# Minibinder variants against a Streptomyces peptidoglycan binding-like domain

The target is a peptidoglycan binding-like domain-containing protein from Streptomyces sp. NTH33.

Target sequence: MPADPDGPGTLREGGTGPDVAELQQRLLRVPDVYRDGSTGGHYDSTLKAAVARFQLWYGISGDETGVYGDDTRRALESRTTLDDG

Starting binder: MFTEEQFIKAANNLVELFRRGKVTPERFLEMVSEIVERAIKDGVDDEAIRRVVEEAREELERRQ

Predicted starting complex, target first:
Amino acid sequence: MPADPDGPGTLREGGTGPDVAELQQRLLRVPDVYRDGSTGGHYDSTLKAAVARFQLWYGISGDETGVYGDDTRRALESRTTLDDG
Amino acid sequence: MFTEEQFIKAANNLVELFRRGKVTPERFLEMVSEIVERAIKDGVDDEAIRRVVEEAREELERRQ
């Protein structure tokens, strides 16, 4: 069964853009998840592996492995507040 | 290097070690994370990766 709904915030391998760069920046702040950490805004296999590792270590089961969906975003954003001020 | 079948066999071996108490839960999680990362980078099918992750999560919950 295909399970790839195109939620407006879902990021996956092959994606590019500032949303992917933000994901990369947040993952760099999580210990031991994204050690090779580019922030160039390209969702490559390295980023996919990092998302999968984050999901496994933090028990996130609502998204496809390696796909940055709503559950993974919520969990990552709750652990990595971006301090703009 | 990792084929899908090699990945699945490696995961099953890790689950067996964990079930028999040969590795701690933290060590098991680390070892599973490493083979999942390799599988992703080697292009193993996403469905196989999902099944391994799901089984590993179930094993961790069972051994709490």
């Amino acid at each position: 069964m295909p399970a790839d709904p195109d939620g407006p915030g879902t990021l996956r391998e092959g994606g590019t853009g500032p949303d992917v760069a933000e994901l990369q920046q947040r993952l760099l702040r999580v210990p031991d998840v994204y050690r090779d950490g580019s922030t160039g805004g390209h969702y490559d296999s390295t980023l996919k592996a990092a998302v999968a590792r984050f999901q496994l270590w933090y028990g996130i089961s609502g998204d496809e492995t390696g796909v940055y969906g709503d559950d993974t975003r919520r969990a990552l954003e709750s652990r990595t507040t971006l301090d703009d001020g | 290097m990792f084929t899908e079948e090699q990945f699945i066999k490696a995961a099953n071996n890790l689950v067996e070690l964990f079930r028999r108490g040969k590795v701690t839960p933290e060590r098991f999680l680390e070892m599973v994370s490493e083979i999942v990362e390799r599988a992703i980078k080697d292009g193993v099918d996403d469905e196989a990766i999902r099944r391994v992750v799901e089984e590993a999560r179930e094993e961790l919950e069972r051994r709490q």

All structures and binding effects described here are computed, not measured.

## Binder helix 3 and target Thr65

R50H, in helix 3, makes the design more likely to bind, by the model. Arg50 has no lasting contact with the target, whereas His50 grazes the loop residue Thr65 of the target. So light a touch does not fully explain the gain. This variant becomes the baseline.

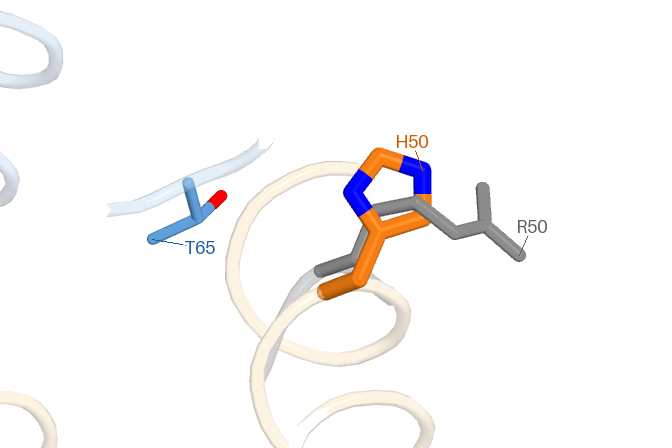
R50H beside target Thr65, with the old side chain in gray, the new in orange and the target in blue. These views use one predicted model apiece and draw its polar contacts as dashes; a bond that most other predictions lack is treated as absent in the text.

## Binder helix 2 and target Arg53

E30Q, S33D and H50S together come out far behind in the prediction. Gln30 still lies against target Trp57, and Ser50 only brushes the target. Asp33 gains a salt bridge to target Arg53 but loses serine's hydrogen bond to Trp57, and binder Glu37 stops packing on Arg53. A charged group at 33 may be hard to accommodate so close to the target helix, though no mutation is isolated here.

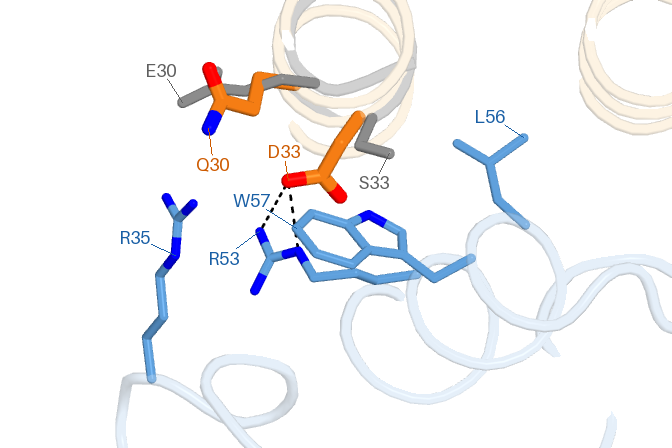
S33D and E30Q with target Arg35, Arg53, Leu56 and Trp57.

E30D alone is predicted to destabilize the complex. The shorter acid keeps its contact with target Trp57 and pairs with target Arg53, while binder Glu34 pairs with target Arg35. Binder Glu37, however, again loses its packing on Arg53. The new salt bridges may come at the cost of a less favorable arrangement around that arginine. The baseline stands.

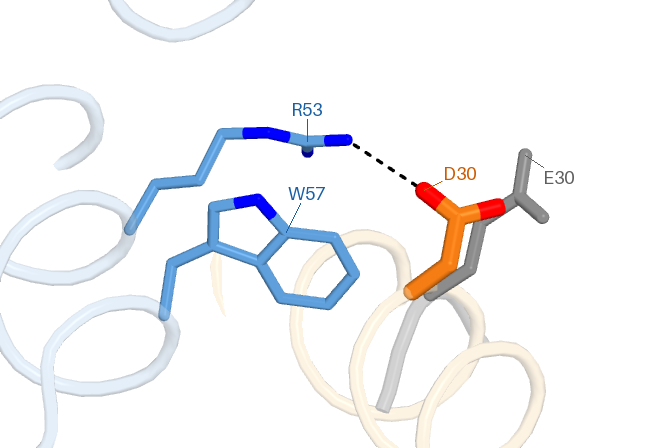
E30D with target Arg53 and Trp57.

## The surface around target Leu56 and Trp57

With N13E, L29K and R57Q, the design comes out ahead in the prediction. Position 13, in helix 1, is off the interface. Lys29 keeps leucine's contact with target Trp57 but not with Leu56. In helix 3, Arg57 rests on target Ser61, whereas Gln57 hydrogen-bonds to the backbone of target Gln55 and Ile60 and packs on Leu56 and Gly59. An amide suits exposed backbone because it both donates and accepts hydrogen bonds.

Binder His50 also forms hydrogen bonds with target Thr65. These gains plausibly outweigh the loss of binder Glu37's salt bridge to target Arg53 and binder Val53's packing on target Leu56. All three mutations are carried forward.

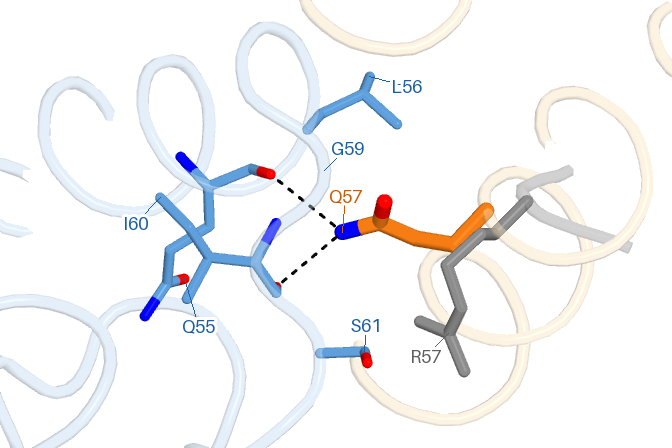
R57Q with target Gln55, Leu56, Gly59, Ile60 and Ser61.

The model finds a variant with K29A, E37R and Q57H much less likely to bind. It yields no reliable pose, so only the former contacts offer clues. Alanine shortens the side chain that covers target Trp57, histidine replaces the amide that holds the target backbone, and Arg37 puts positive charge near target Arg53. Any of these could contribute.

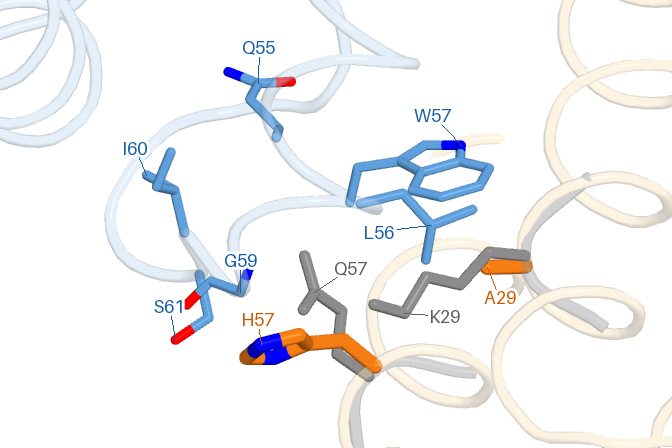
Q57H and K29A, overlaid on the earlier pose, with target Gln55, Leu56, Trp57, Gly59, Ile60 and Ser61.

Combining E30Q, S33D and I49T is predicted to destabilize the complex severely. Gln30 loses glutamate's salt bridge to target Arg53. Asp33 forms one instead, again sacrificing the hydrogen bond to target Trp57, and binder Glu26 leaves that ring. The smaller, polar Thr49 scarcely reaches target Thr65, on which isoleucine packs. E30Q and S33D recur from the earlier large setback, which casts suspicion on the pair without separating them.

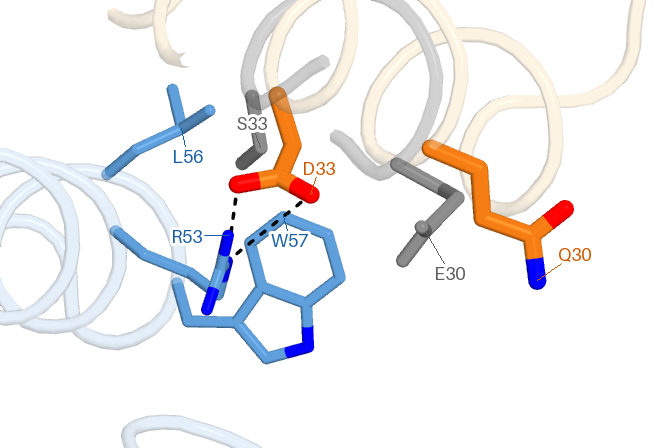
S33D and E30Q with target Arg53, Leu56 and Trp57.

## The target helix from Ser45 to Trp57 and the adjoining loop

K29V, I40Q and A56N fall far behind in the prediction, and the binder cannot be placed with confidence. In the baseline, Ile40 of helix 2 covers target Ser45, Lys48 and Ala49, a surface that polar glutamine may suit poorly. Valine has less reach toward target Trp57 than lysine, and asparagine adds polar bulk where Ala56 of helix 3 skims target Leu56.

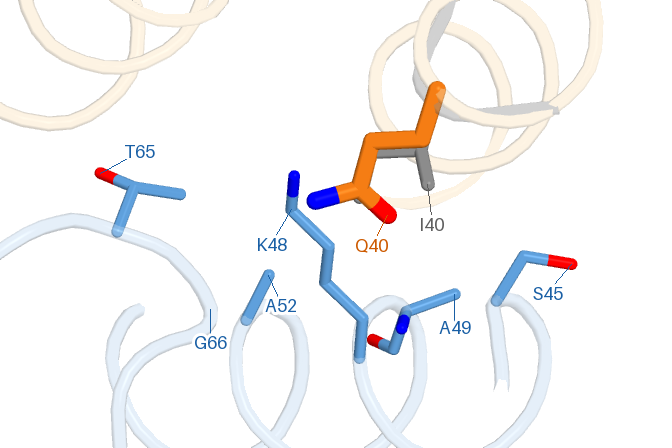
I40Q, overlaid on the earlier pose, with target Ser45, Lys48, Ala49, Ala52, Thr65 and Gly66.

I49L leaves predicted binding essentially unchanged. Leucine packs on target Thr65 as isoleucine does, suggesting that either hydrophobic shape serves. Binder Glu26 loses contact with target Trp57 at no evident cost. The baseline keeps Ile49.

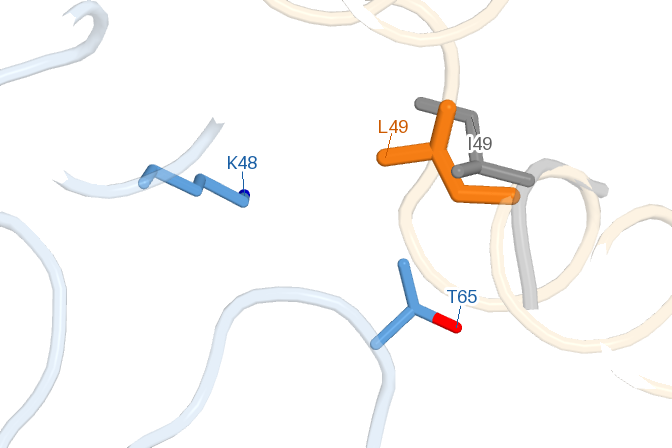
I49L with target Lys48 and Thr65.

V32M, S33G and E34D, all in helix 2, are predicted to stabilize the complex. Met32 takes over valine's packing on target Leu56. Gly33 gives up serine's hydrogen bond to target Trp57 and makes only light contact. Asp34 forms a salt bridge to target Arg53, where Glu34 has no steady partner.

That arginine also regains binder Glu37 while releasing binder Glu30, and binder Lys41 settles on target Thr46. Removing the side chain at 33 may leave room for this rearrangement, but the credit belongs to the set, which becomes the baseline.

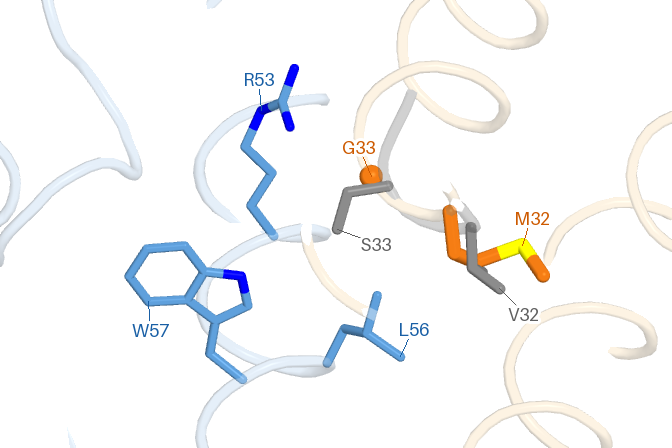
S33G and V32M with target Arg53, Leu56 and Trp57.

Introducing K29I, E37H and D46Q makes binding far less likely, by the model. No dependable pose emerges. The mutations remove the acids that pair with target Arg53 and Lys48, so lost charge complementarity is a reasonable explanation. Ile29 also alters the contact with target Trp57, although hydrophobicity alone is an unlikely cause, since the original leucine packs there.

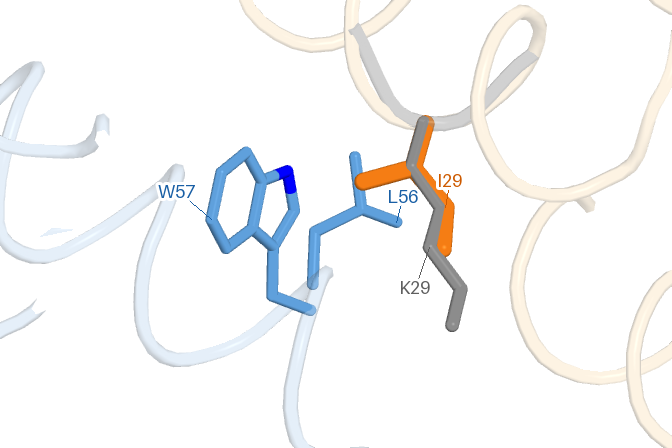
K29I, overlaid on the earlier pose, with target Leu56 and Trp57.

## The interface rim and the binder's outlying positions

M1S, L14A and L60I put the design ahead in the prediction. Positions 1 and 14 have no steady target contact, and Ile60 in helix 3 loses leucine's faint touch on target Leu56. Binder Lys29 gains a hydrogen bond to the backbone of target Trp57. The effect may be indirect, as the contacts at the mutated sites do not explain it. The baseline takes all three.

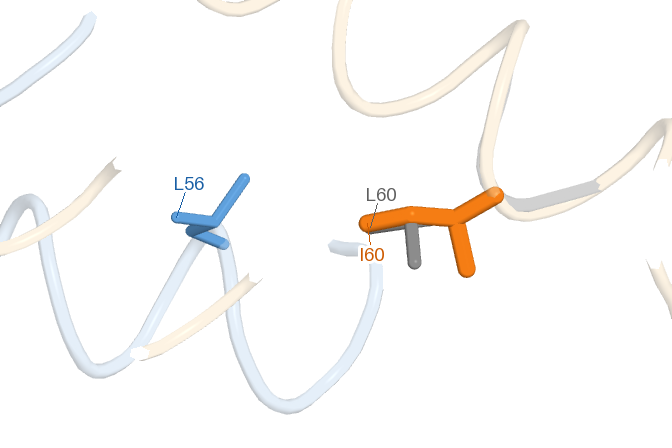
L60I beside target Leu56.

By the model, K29R, D34N and I40V make the design less likely to bind. Arg29 still packs on target Trp57, but its backbone hydrogen bond shifts to target Leu56, and binder Glu26 leaves the ring. Neutral Asn34 reduces the salt bridge with target Arg53 to a hydrogen bond. Val40 meets the same target residues as isoleucine with less hydrophobic surface. Modest losses may add up here, and the variant is dropped.

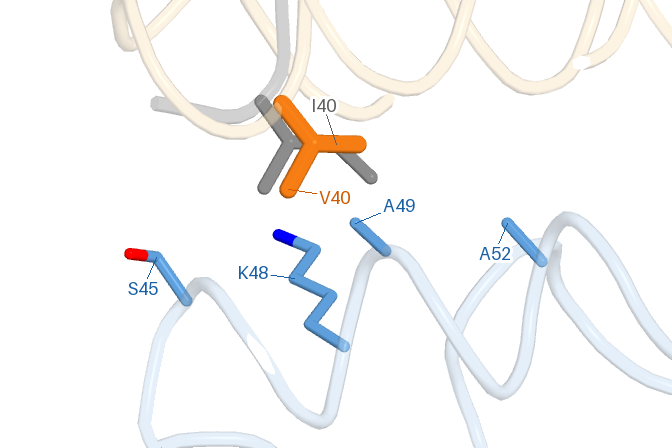
I40V with target Ser45, Lys48, Ala49 and Ala52.

A11S, H50M and E61R come out about level with the baseline in the prediction and are not retained. Positions 11 and 61 stay clear of the target. Met50 loses histidine's hydrogen bonds to target Thr65, while the backbone of binder Gly33 gains one to target Arg53. Either the bonds at 50 contribute little or their loss is offset.

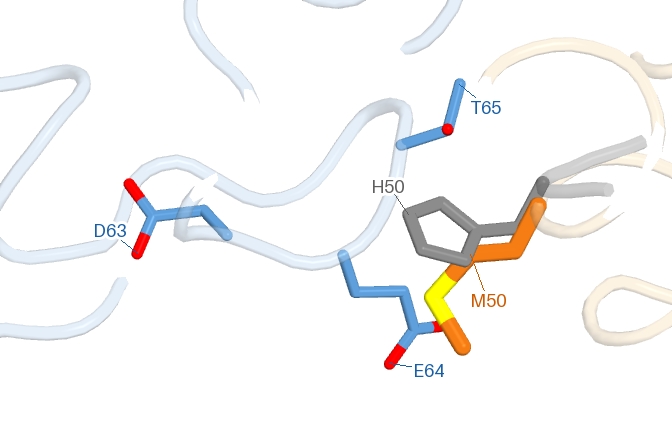
H50M with target Asp63, Glu64 and Thr65.

## Target Ala49, Arg53 and the Thr65 loop

Strong destabilization of the complex is predicted for E30P, E37A and A56N. Ala37 loses the salt bridge to target Arg53 and most of the packing on target Ala49. Pro30 lies against target Trp57, but proline lacks a backbone NH and may distort helix 2. Consistent with this, binder Glu26, Ile40 and Lys41 all lose contacts along that helix. Asn56 finds no partner. The baseline is unchanged.

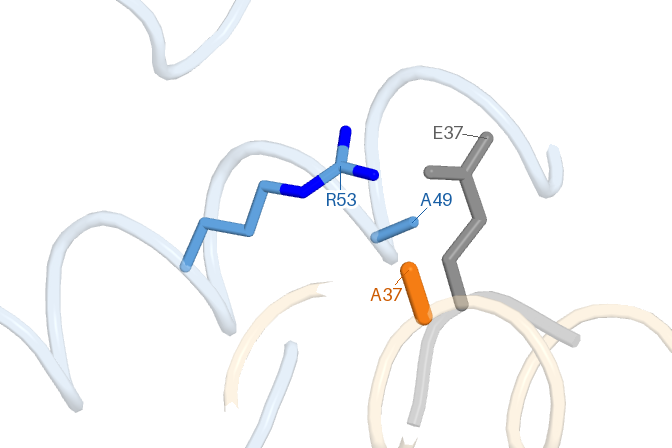
E37A with target Ala49 and Arg53.

N12E, H50Q and E59F are predicted to be roughly neutral. Positions 12 and 59 do not engage the target. Gln50 reproduces histidine's hydrogen bonds to the side chain and backbone of target Thr65, though it no longer packs on target Glu64, and binder Val53 loses contact with Thr65. None of the mutations is kept.

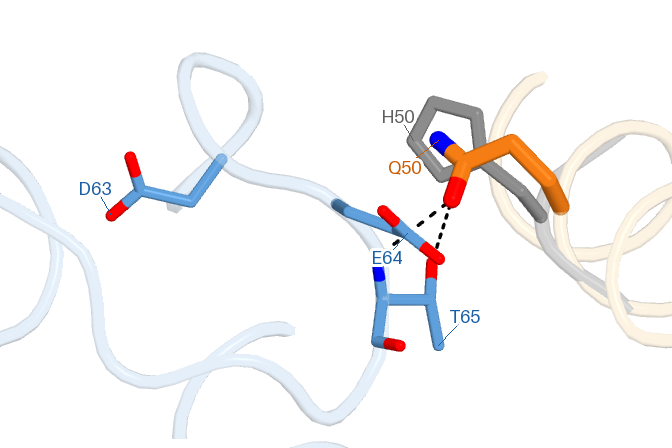
H50Q with target Asp63, Glu64 and Thr65.

The model rates P25V, H50Q and R62A about as likely to bind as the baseline, which stays in place. Positions 25 and 62 make no steady target contact, and Gln50 again hydrogen-bonds to target Thr65. Glutamine thus appears able to stand in for histidine in both backgrounds.

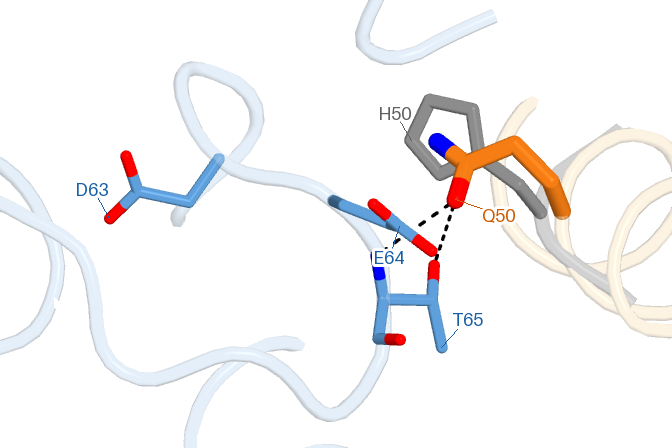
H50Q in this variant, with target Asp63, Glu64 and Thr65.

## The final interface

The best design carries M1S, N13E, L14A, L29K, V32M, S33G, E34D, R50H, R57Q and L60I. It comes out far ahead of the starting binder in the prediction, with a confidently modelled interface.

Final binder: SFTEEQFIKAANEAVELFRRGKVTPERFKEMMGDIVERAIKDGVDDEAIHRVVEEAQEEIERRQ

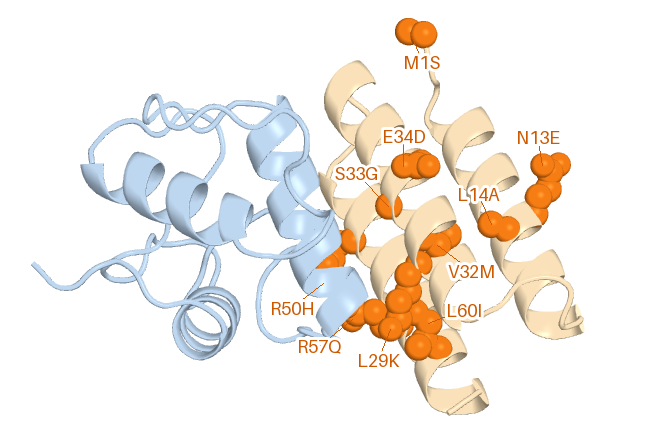
The final complex, with the target in pale blue, the binder in pale orange and side chains that differ from the start as orange spheres.

The predictions favor acids at binder positions 34 and 37 for target Arg53, and at 46 for target Lys48. They favor hydrophobic packing from binder Met32 and Val53 on target Leu56, from Ile40 near target Ala49, and from isoleucine or leucine at 49 on target Thr65. Binder Glu26 and Lys29 lie against target Trp57, and Lys41 hydrogen-bonds to target Thr46. Glycine suits position 33, and glutamine at 57 reaches the target backbone. Position 50 is more permissive, with histidine, glutamine and methionine faring alike.

The predictions disfavor aspartate at 30. They also caution against the E30Q and S33D pair, proline within helix 2, asparagine at 56, and replacing Lys29, Glu37 or Ile40, although this evidence comes only from combined mutations. An added salt bridge does not by itself ensure better predicted binding to this target.